# Nanobody design against TnpV

The target is the TnpV protein of Mitsuokella multacida.

Target sequence: MKKTSTNKPLYWGTWGNLRAKYLLKNEPKLYYALQAKGKLESYLDGYQEAYTERQDQLVERYEKKFQVYPELRMLNYPLYLSRKMQALQAVRQELTKQIMR

Starting nanobody, numbered sequentially along the chain like the target: QVQLQESGGGTVQPGGSLKLSCSAAPEISRYISFVGWFRQAPGQEREFVAGIELKSGRTYYADSVKGRFTISRDNAMNAVYLQMNSVKAEDTAVYYCAAEVVFIFVSGPELSGYWGQGTQVTVSS

All structures and changes in binding described here are computed, and none has been checked by measurement.

## CDR3 and its neighbouring loops

Trial 1 models the binder substitutions Ser33→Tyr, Ser107→Pro and Pro109→Gly, which appear to impair binding severely. In the starting design, Pro109 of CDR3 rests against target Met85, Leu88 and Gln89, while both serines only graze the target. The variant cannot be placed reliably. Moving a rigid proline within CDR3 may reshape the loop, but no substitution can be singled out.

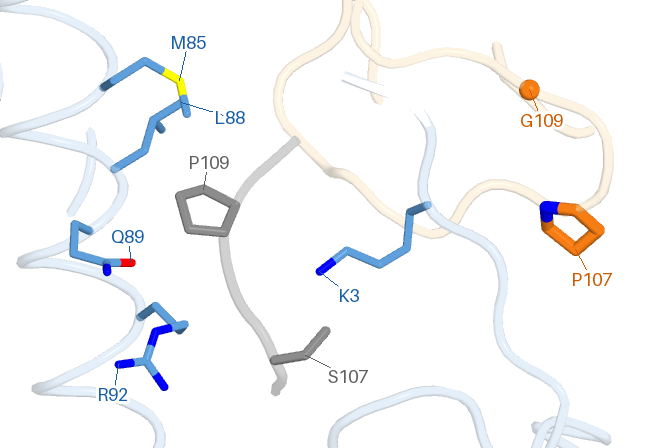
Pro109→Gly and Ser107→Pro laid onto the earlier pose near target Met85, Leu88, Gln89 and Arg92, with old side chains gray, new ones orange and target residues blue. Throughout, dashed lines are the polar contacts of just the one model drawn; the description keeps to bonds found in a majority of the models.

Trial 2, Glu53→Arg in CDR2, leaves predicted affinity about as it is. Glutamate touches target Pro70 and forms a salt bridge with target Arg73. In a shifted pose, arginine pairs instead with target Glu60 and Glu63, though it also comes near the positive target Lys84. One set of charge pairs seems to replace another, and the starting design remains the incumbent, the best so far.

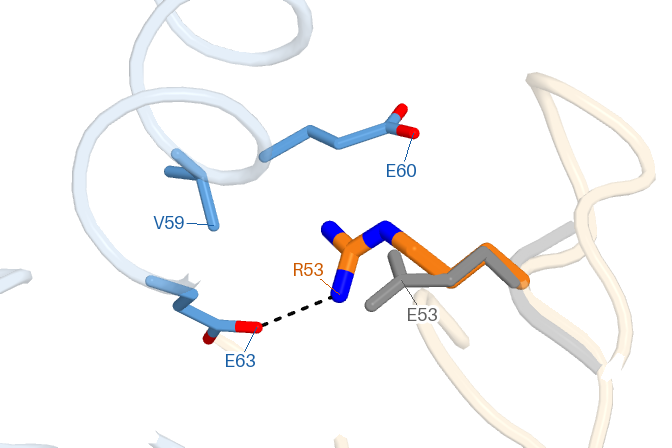
Glu53→Arg near target Val59, Glu60 and Glu63, with the old binder laid onto the new pose.

Relative to the incumbent, trial 3, with Arg58→His and Ile104→Val, is predicted to bind worse. Arg58 in CDR2 has no lasting contact, whereas Ile104 in CDR3 nestles among target Trp15, Gln55, Val91 and Arg92. No dependable pose emerges. The shorter valine may underfill this largely nonpolar pocket, although the histidine could also contribute.

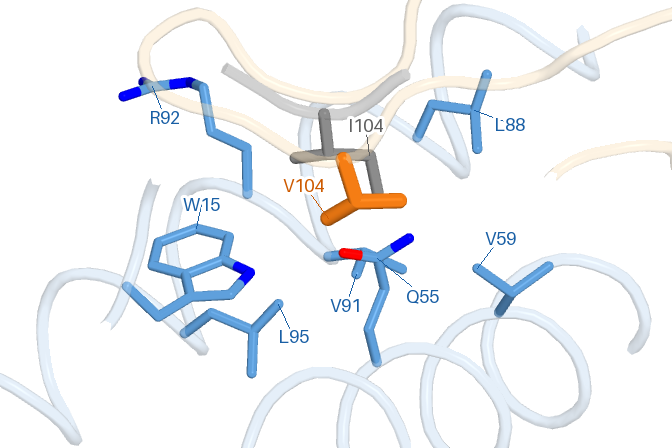
Ile104→Val laid onto the earlier pose among target Trp15, Gln55, Val91 and Arg92.

In trial 4, what Arg30→Lys, Pro109→Glu and Leu111→Phe do to modelled binding is reduce it. Arg30 in CDR1 only brushes target Thr52, but Pro109 and Leu111 cover a helical stretch that includes target Leu81, Lys84, Met85 and Leu88. The variant's placement is uncertain. A charge and a bulky ring may both sit badly on that mostly greasy surface.

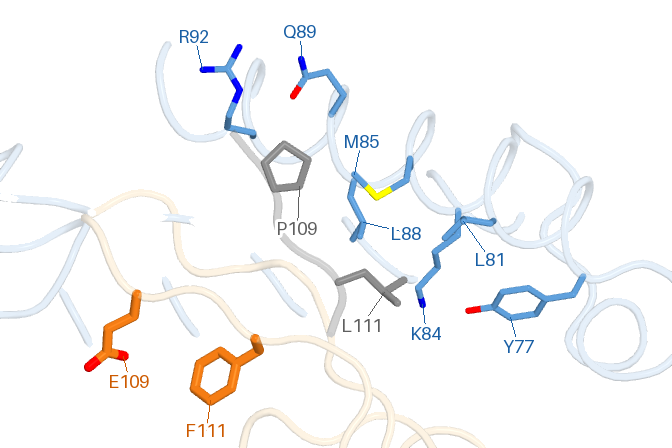
Leu111→Phe and Pro109→Glu laid onto the earlier pose beside target Leu81, Lys84, Met85 and Leu88.

The predicted effect of Pro26→Ile in trial 5 is neutral. Neither side chain at this CDR1 position keeps a contact with the target, which fits the result. The starting design stays the incumbent.

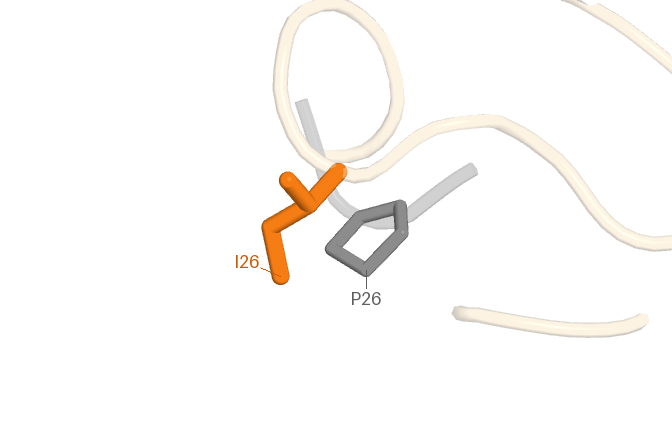
Pro26→Ile, with no target residue close enough to be drawn.

## CDR2, CDR3 and the charged surface

In silico, trial 6, with Glu53→Arg, Arg58→Ser and Val106→Ala, improves on the incumbent's affinity. Arg53 leaves target Arg73 for Glu60 and Glu63, and Ser58 adds a hydrogen bond to target Glu60. Ala106 gives up valine's contact with target Leu18 but keeps the backbone hydrogen bond to target Arg92. The pose shifts, bringing binder Phe34 and Phe48 onto target Pro70.

Since Arg53 alone is neutral, the gain presumably needs at least one of the other substitutions. All three are carried forward.

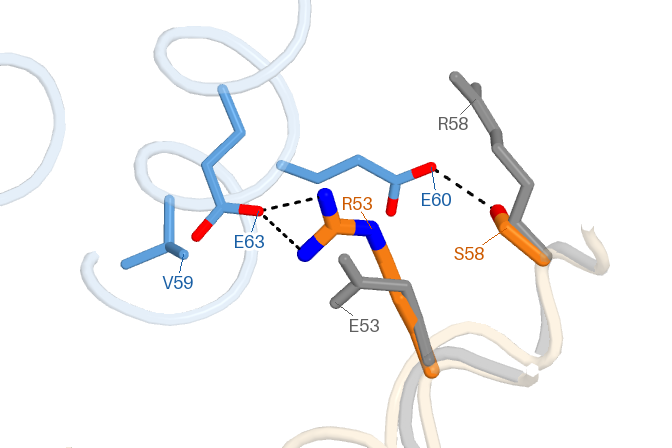
Glu53→Arg and Arg58→Ser near target Val59, Glu60 and Glu63, with the old binder laid onto the new pose.

Trial 7 models Glu100→Lys with Ile104→Thr, and the pair appears to impair binding. Glu100 in CDR3 forms salt bridges with target Arg73 and Lys84 and a hydrogen bond to target Tyr80. The variant adopts a different pose, where Lys100 finds target Glu49 and Thr104 holds nothing steadily. Both charge reversal and the loss of nonpolar bulk are plausible causes.

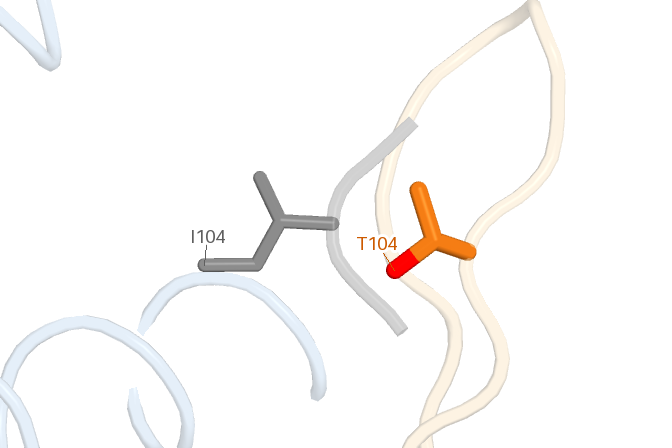
Ile104→Thr with the old binder laid onto the new pose and no target residue close enough to be drawn.

Trial 8, Pro109→Met, weakens predicted affinity. Methionine lies against the same target Met85, Leu88 and Gln89, and binder Lys55 even gains a salt bridge with target Glu53, so the contacts do not explain the loss. Proline may help by holding the loop in shape.

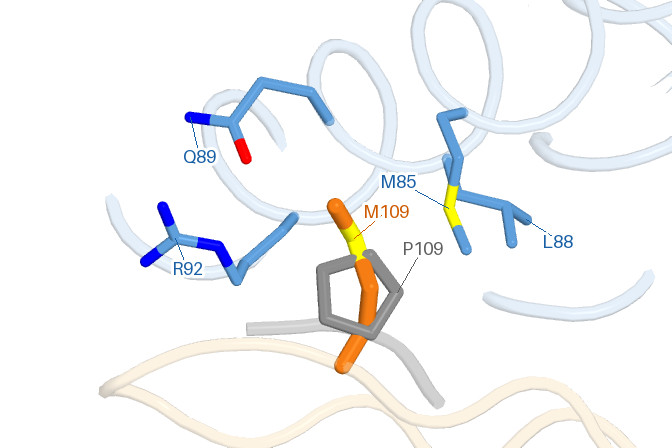
Pro109→Met beside target Met85, Leu88, Gln89 and Arg92.

Relative to the incumbent, trial 9, with Lys55→Phe, Ser58→Lys and Glu100→Arg, is expected to bind far worse. No credible pose is found. The substitutions remove Lys55 from beside target Asp56 and Ser58 from its hydrogen bond with target Glu60. They also put a positive charge where target Arg73 and Lys84 would likely repel it, though the shares of the loss are unknown.

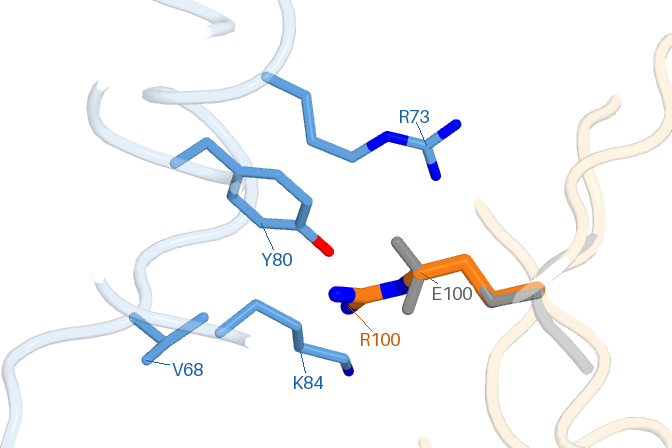
Glu100→Arg laid onto the earlier pose near target Arg73, Tyr80 and Lys84.

In trial 10, what Arg53→Glu and Ile104→Leu do to computed binding is lower it. Glu53 returns to target Pro70 and Arg73, and the shifting pose takes binder Phe38 and Arg46 off target Met74. Leu104 stays in the pocket but trades target Arg92 for Leu88. Either the lost pairing with target Glu63 or the altered side-chain branching could be responsible.

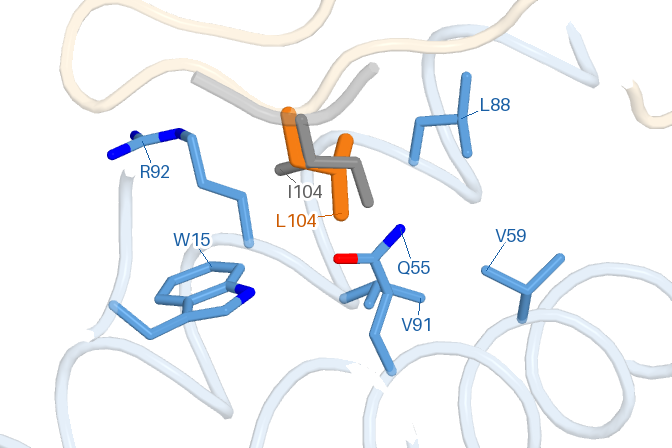
Ile104→Leu among target Trp15, Gln55, Leu88, Val91 and Arg92.

The predicted effect of trial 11, with Arg53→Lys, Ala98→Ser and Glu100→Asp, is neutral. Lys53 keeps the salt bridge to target Glu63, and Asp100 keeps the links to target Arg73, Tyr80 and Lys84. Ser98 in CDR3 turns a glancing contact with target Arg73 into a hydrogen bond. Charge seems to matter more than exact length at binder positions 53 and 100. The trial 6 design remains the incumbent.

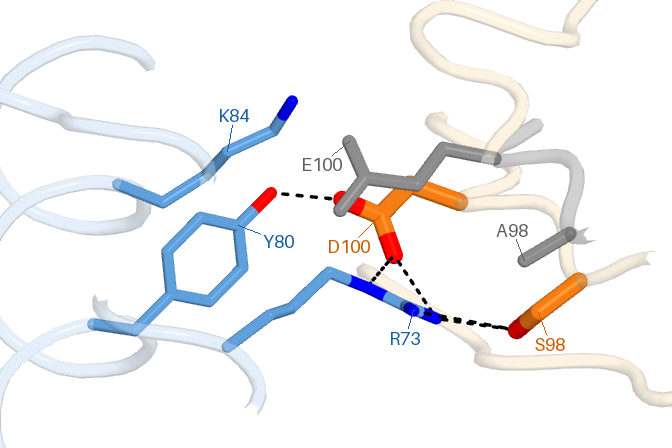
Glu100→Asp and Ala98→Ser near target Arg73, Tyr80 and Lys84.

## CDR1 and the CDR3 flank

In silico, trial 12, with Pro26→Ile and Tyr31→Asp, improves in affinity over the incumbent. Tyr31 has no stable partner, whereas Asp31 hydrogen-bonds to target Tyr11, Thr14 and Gln48 and to the backbone of target Thr14. A short carboxylate suits such a site, where backbone donors are exposed at the start of a helix. As the pose shifts, binder Arg30 reaches target Trp12, Asp45 and Gln48, while Ile104 lets go of target Thr14 and Trp15.

Ile26 still makes no steady contact and is neutral alone in trial 5, so Asp31 is the likelier source of the gain. Both are carried forward.

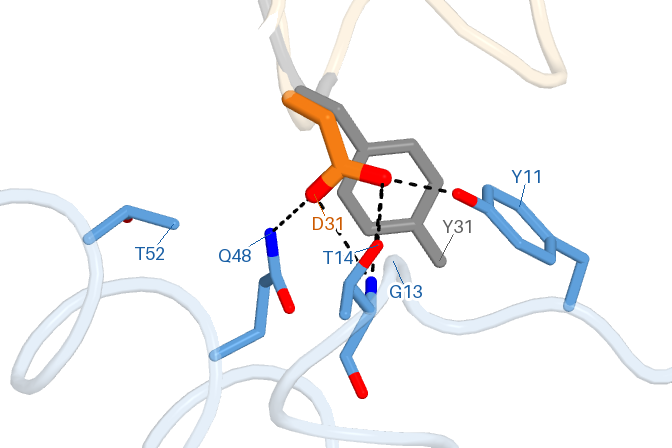
Tyr31→Asp near target Tyr11, Gly13, Thr14 and Gln48, with the old binder laid onto the new pose.

Trial 13 models Ser107→Thr in CDR3, which appears to impair binding. Serine only skims target Arg92, and threonine has no regular partner. Nearby, binder Pro109 loses target Leu88 and Gln89, and Ile104 loses its backbone hydrogen bond to target Gln55, though it regains target Trp15. The branched side chain may disturb how the loop sits.

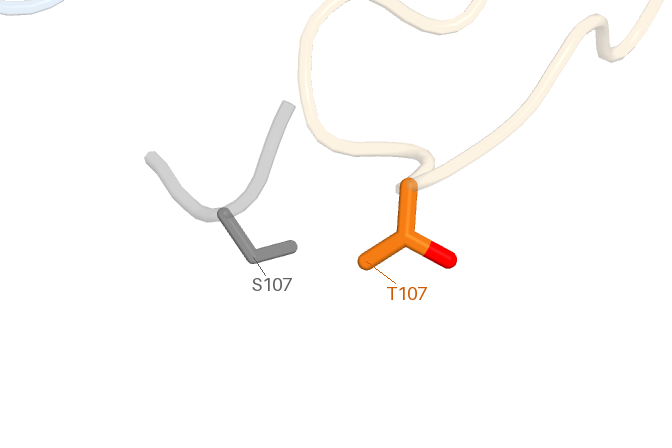
Ser107→Thr with the old binder laid onto the new pose and no target residue close enough to be drawn.

Trial 14, combining Asp31→Glu, Ser58→Thr and Pro109→Leu, weakens predicted affinity. Thr58 keeps the hydrogen bond to target Glu60, and Leu109 keeps proline's partners while adding target Met85. Glu31, however, holds none of aspartate's contacts, and binder Arg30 loses target Trp12, Asp45 and Gln48. Glutamate may be too long for the site, but losing the proline could matter too, as in trial 8.

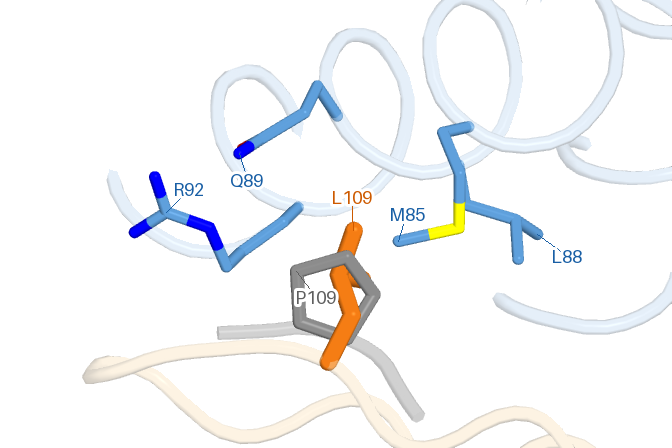
Pro109→Leu beside target Met85, Leu88, Gln89 and Arg92, with the old binder laid onto the new pose.

Relative to the incumbent, trial 15, with Arg53→Ser and Ile104→Ala, is predicted to bind much worse. The variant has no trustworthy placement. Serine cannot reproduce the salt bridge to target Glu63, and alanine is probably too small for the space among target Gln55, Val91, Arg92 and Leu95. The two effects cannot be separated.

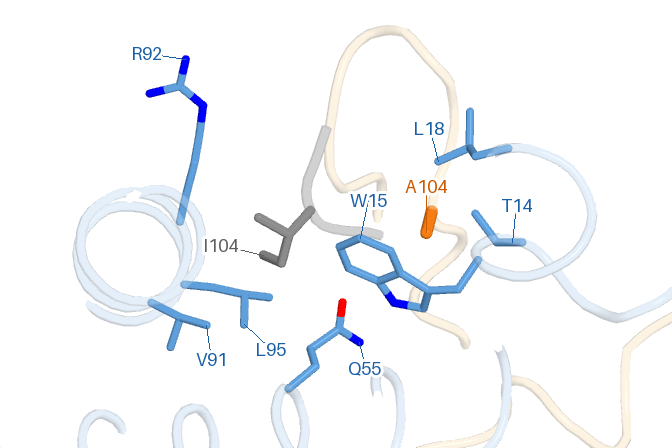
Ile104→Ala laid onto the earlier pose among target Gln55, Val91, Arg92 and Leu95.

In trial 16, what Asp31→Glu, Ser56→Asn and Val102→Thr do to modelled binding is cut it sharply. The pose shifts, and Glu31 and its neighbour Arg30 again lose their hold. Asn56 in CDR2 merely grazes target Glu60, to which serine hydrogen-bonds. Thr102 in CDR3 stays against target Leu88 but lacks valine's backbone hydrogen bond to target Gln55. Weakening all three loops at once may account for the size of the drop.

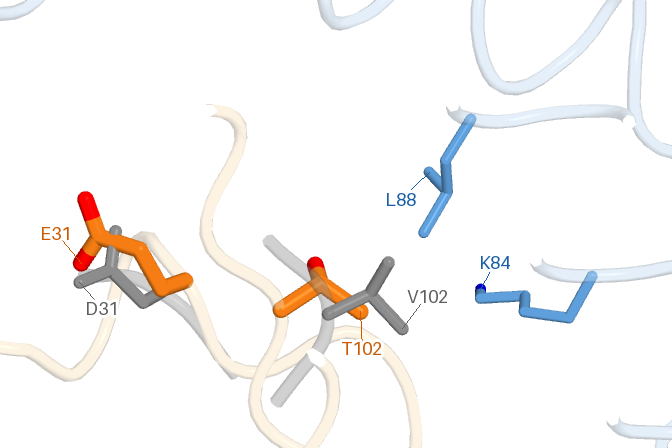
Asp31→Glu and Val102→Thr, with target Lys84 and Leu88 drawn and the old binder laid onto the new pose.

## The CDR3 tip

The predicted effect of trial 17, with Tyr60→Phe, Phe103→Tyr and Gly108→Asp, is strongly negative. Phe60 in CDR2 keeps tyrosine's contact with target Pro70, while Tyr103 only brushes target Thr14, against which phenylalanine rests. Asp108 gains a hydrogen bond to target Gln89, but binder Ile104 loses its backbone bond to target Gln55. These modest changes hardly explain so large a loss; replacing the flexible glycine may strain the loop.

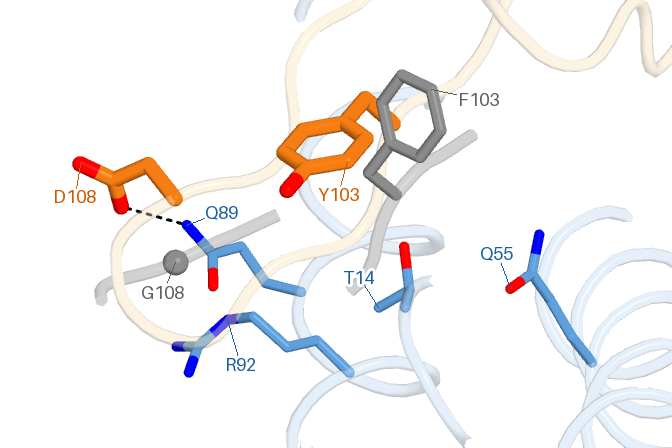
Phe103→Tyr and Gly108→Asp near target Thr14, Gln55, Gln89 and Arg92.

In silico, the affinity of trial 18, Phe103→Leu, improves over the incumbent. Leucine keeps the contact with target Thr14 and adds target Trp15. Elsewhere, binder Ile104 gains a backbone hydrogen bond to target Tyr51, Glu27 meets target Tyr11, and Arg53 forms a salt bridge with target Glu60. The smaller nonpolar side chain seems to let the loop seat more closely, and it is carried forward.

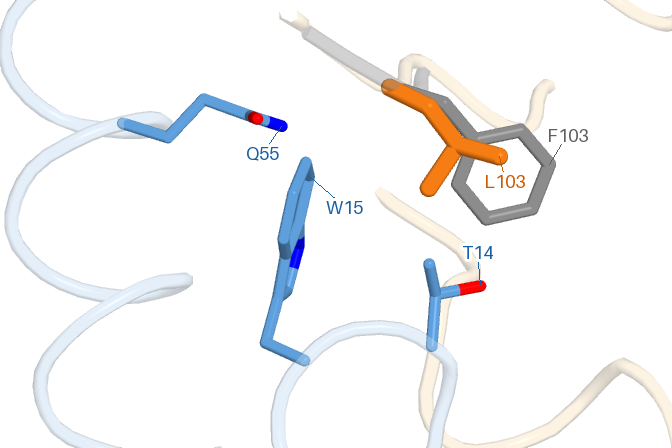
Phe103→Leu near target Thr14, Trp15 and Gln55.

Trial 19 models Arg30→Lys, Ala98→Leu and Ile104→Asn, which appear to impair binding. Lys30 keeps none of arginine's contacts, including salt bridges to target Asp45 and Glu49, and binder Asp31 loses target Thr14. Polar Asn104 leaves the pocket and only skims target Thr14. Leu98 settles against target Arg73, which apparently cannot make up for those losses.

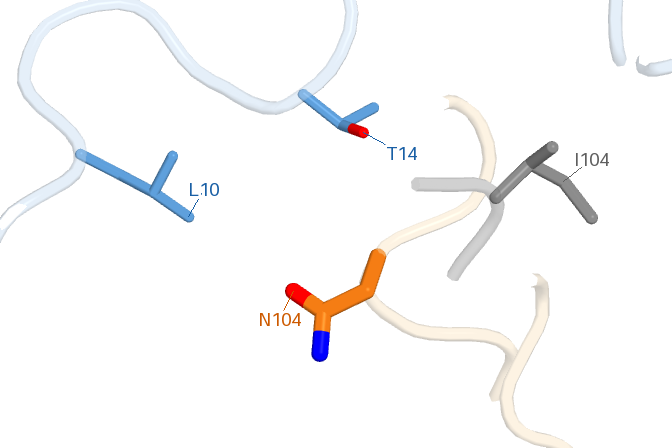
Ile104→Asn near target Leu10 and Thr14, with the old binder laid onto the new pose.

## The whole interface

The best design overall comes from trial 18 and carries Pro26→Ile, Tyr31→Asp, Glu53→Arg, Arg58→Ser, Phe103→Leu and Val106→Ala. It is predicted to bind far better than the starting nanobody, and its interface is modelled with confidence.

Final sequence: QVQLQESGGGTVQPGGSLKLSCSAAIEISRDISFVGWFRQAPGQEREFVAGIRLKSGSTYYADSVKGRFTISRDNAMNAVYLQMNSVKAEDTAVYYCAAEVVLIFASGPELSGYWGQGTQVTVSS

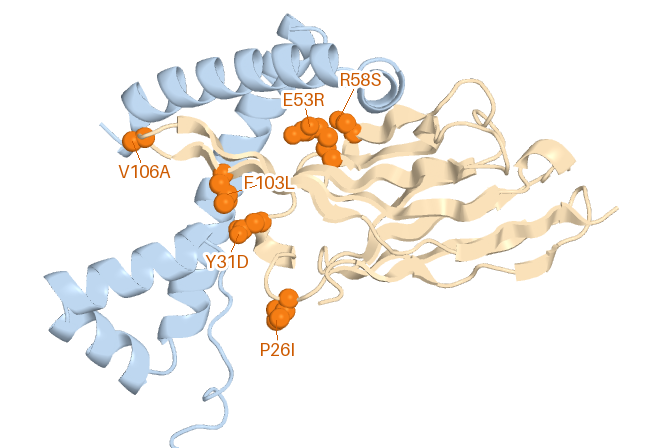
The final complex, with the target pale blue, the binder pale orange and side chains that differ from the start as orange spheres.

The predictions favor a nonpolar CDR3 tip. Binder Ile104 fills the pocket at target Gln55, Leu88, Val91, Arg92 and Leu95, Leu103 lies against target Thr14 and Trp15, and Pro109 covers target Met85, Leu88 and Gln89. Every variant replacing Ile104 or Pro109 fares worse, though only Pro109→Met is tested alone.

Around this core they favor matched charges: an acid at binder position 100 for target Arg73 and Lys84, and a base at 53 for target Glu60 and Glu63. Small hydroxyl side chains at binder positions 56 and 58 suit target Glu60. In CDR1, the short Asp31 fits beside target Thr14 and Gln48, and Arg30 reaches target Asp45 and Glu49. Binder Phe34, Phe38, Phe48 and Tyr60 cover the nonpolar patch at target Pro70 and Met74.

The predictions argue against threonine at binder position 107 and methionine at 109. With less certainty, since these come from combined substitutions, they also argue against a smaller or polar residue at 104, a positive charge at 100, glutamate at 31 and lysine at 30.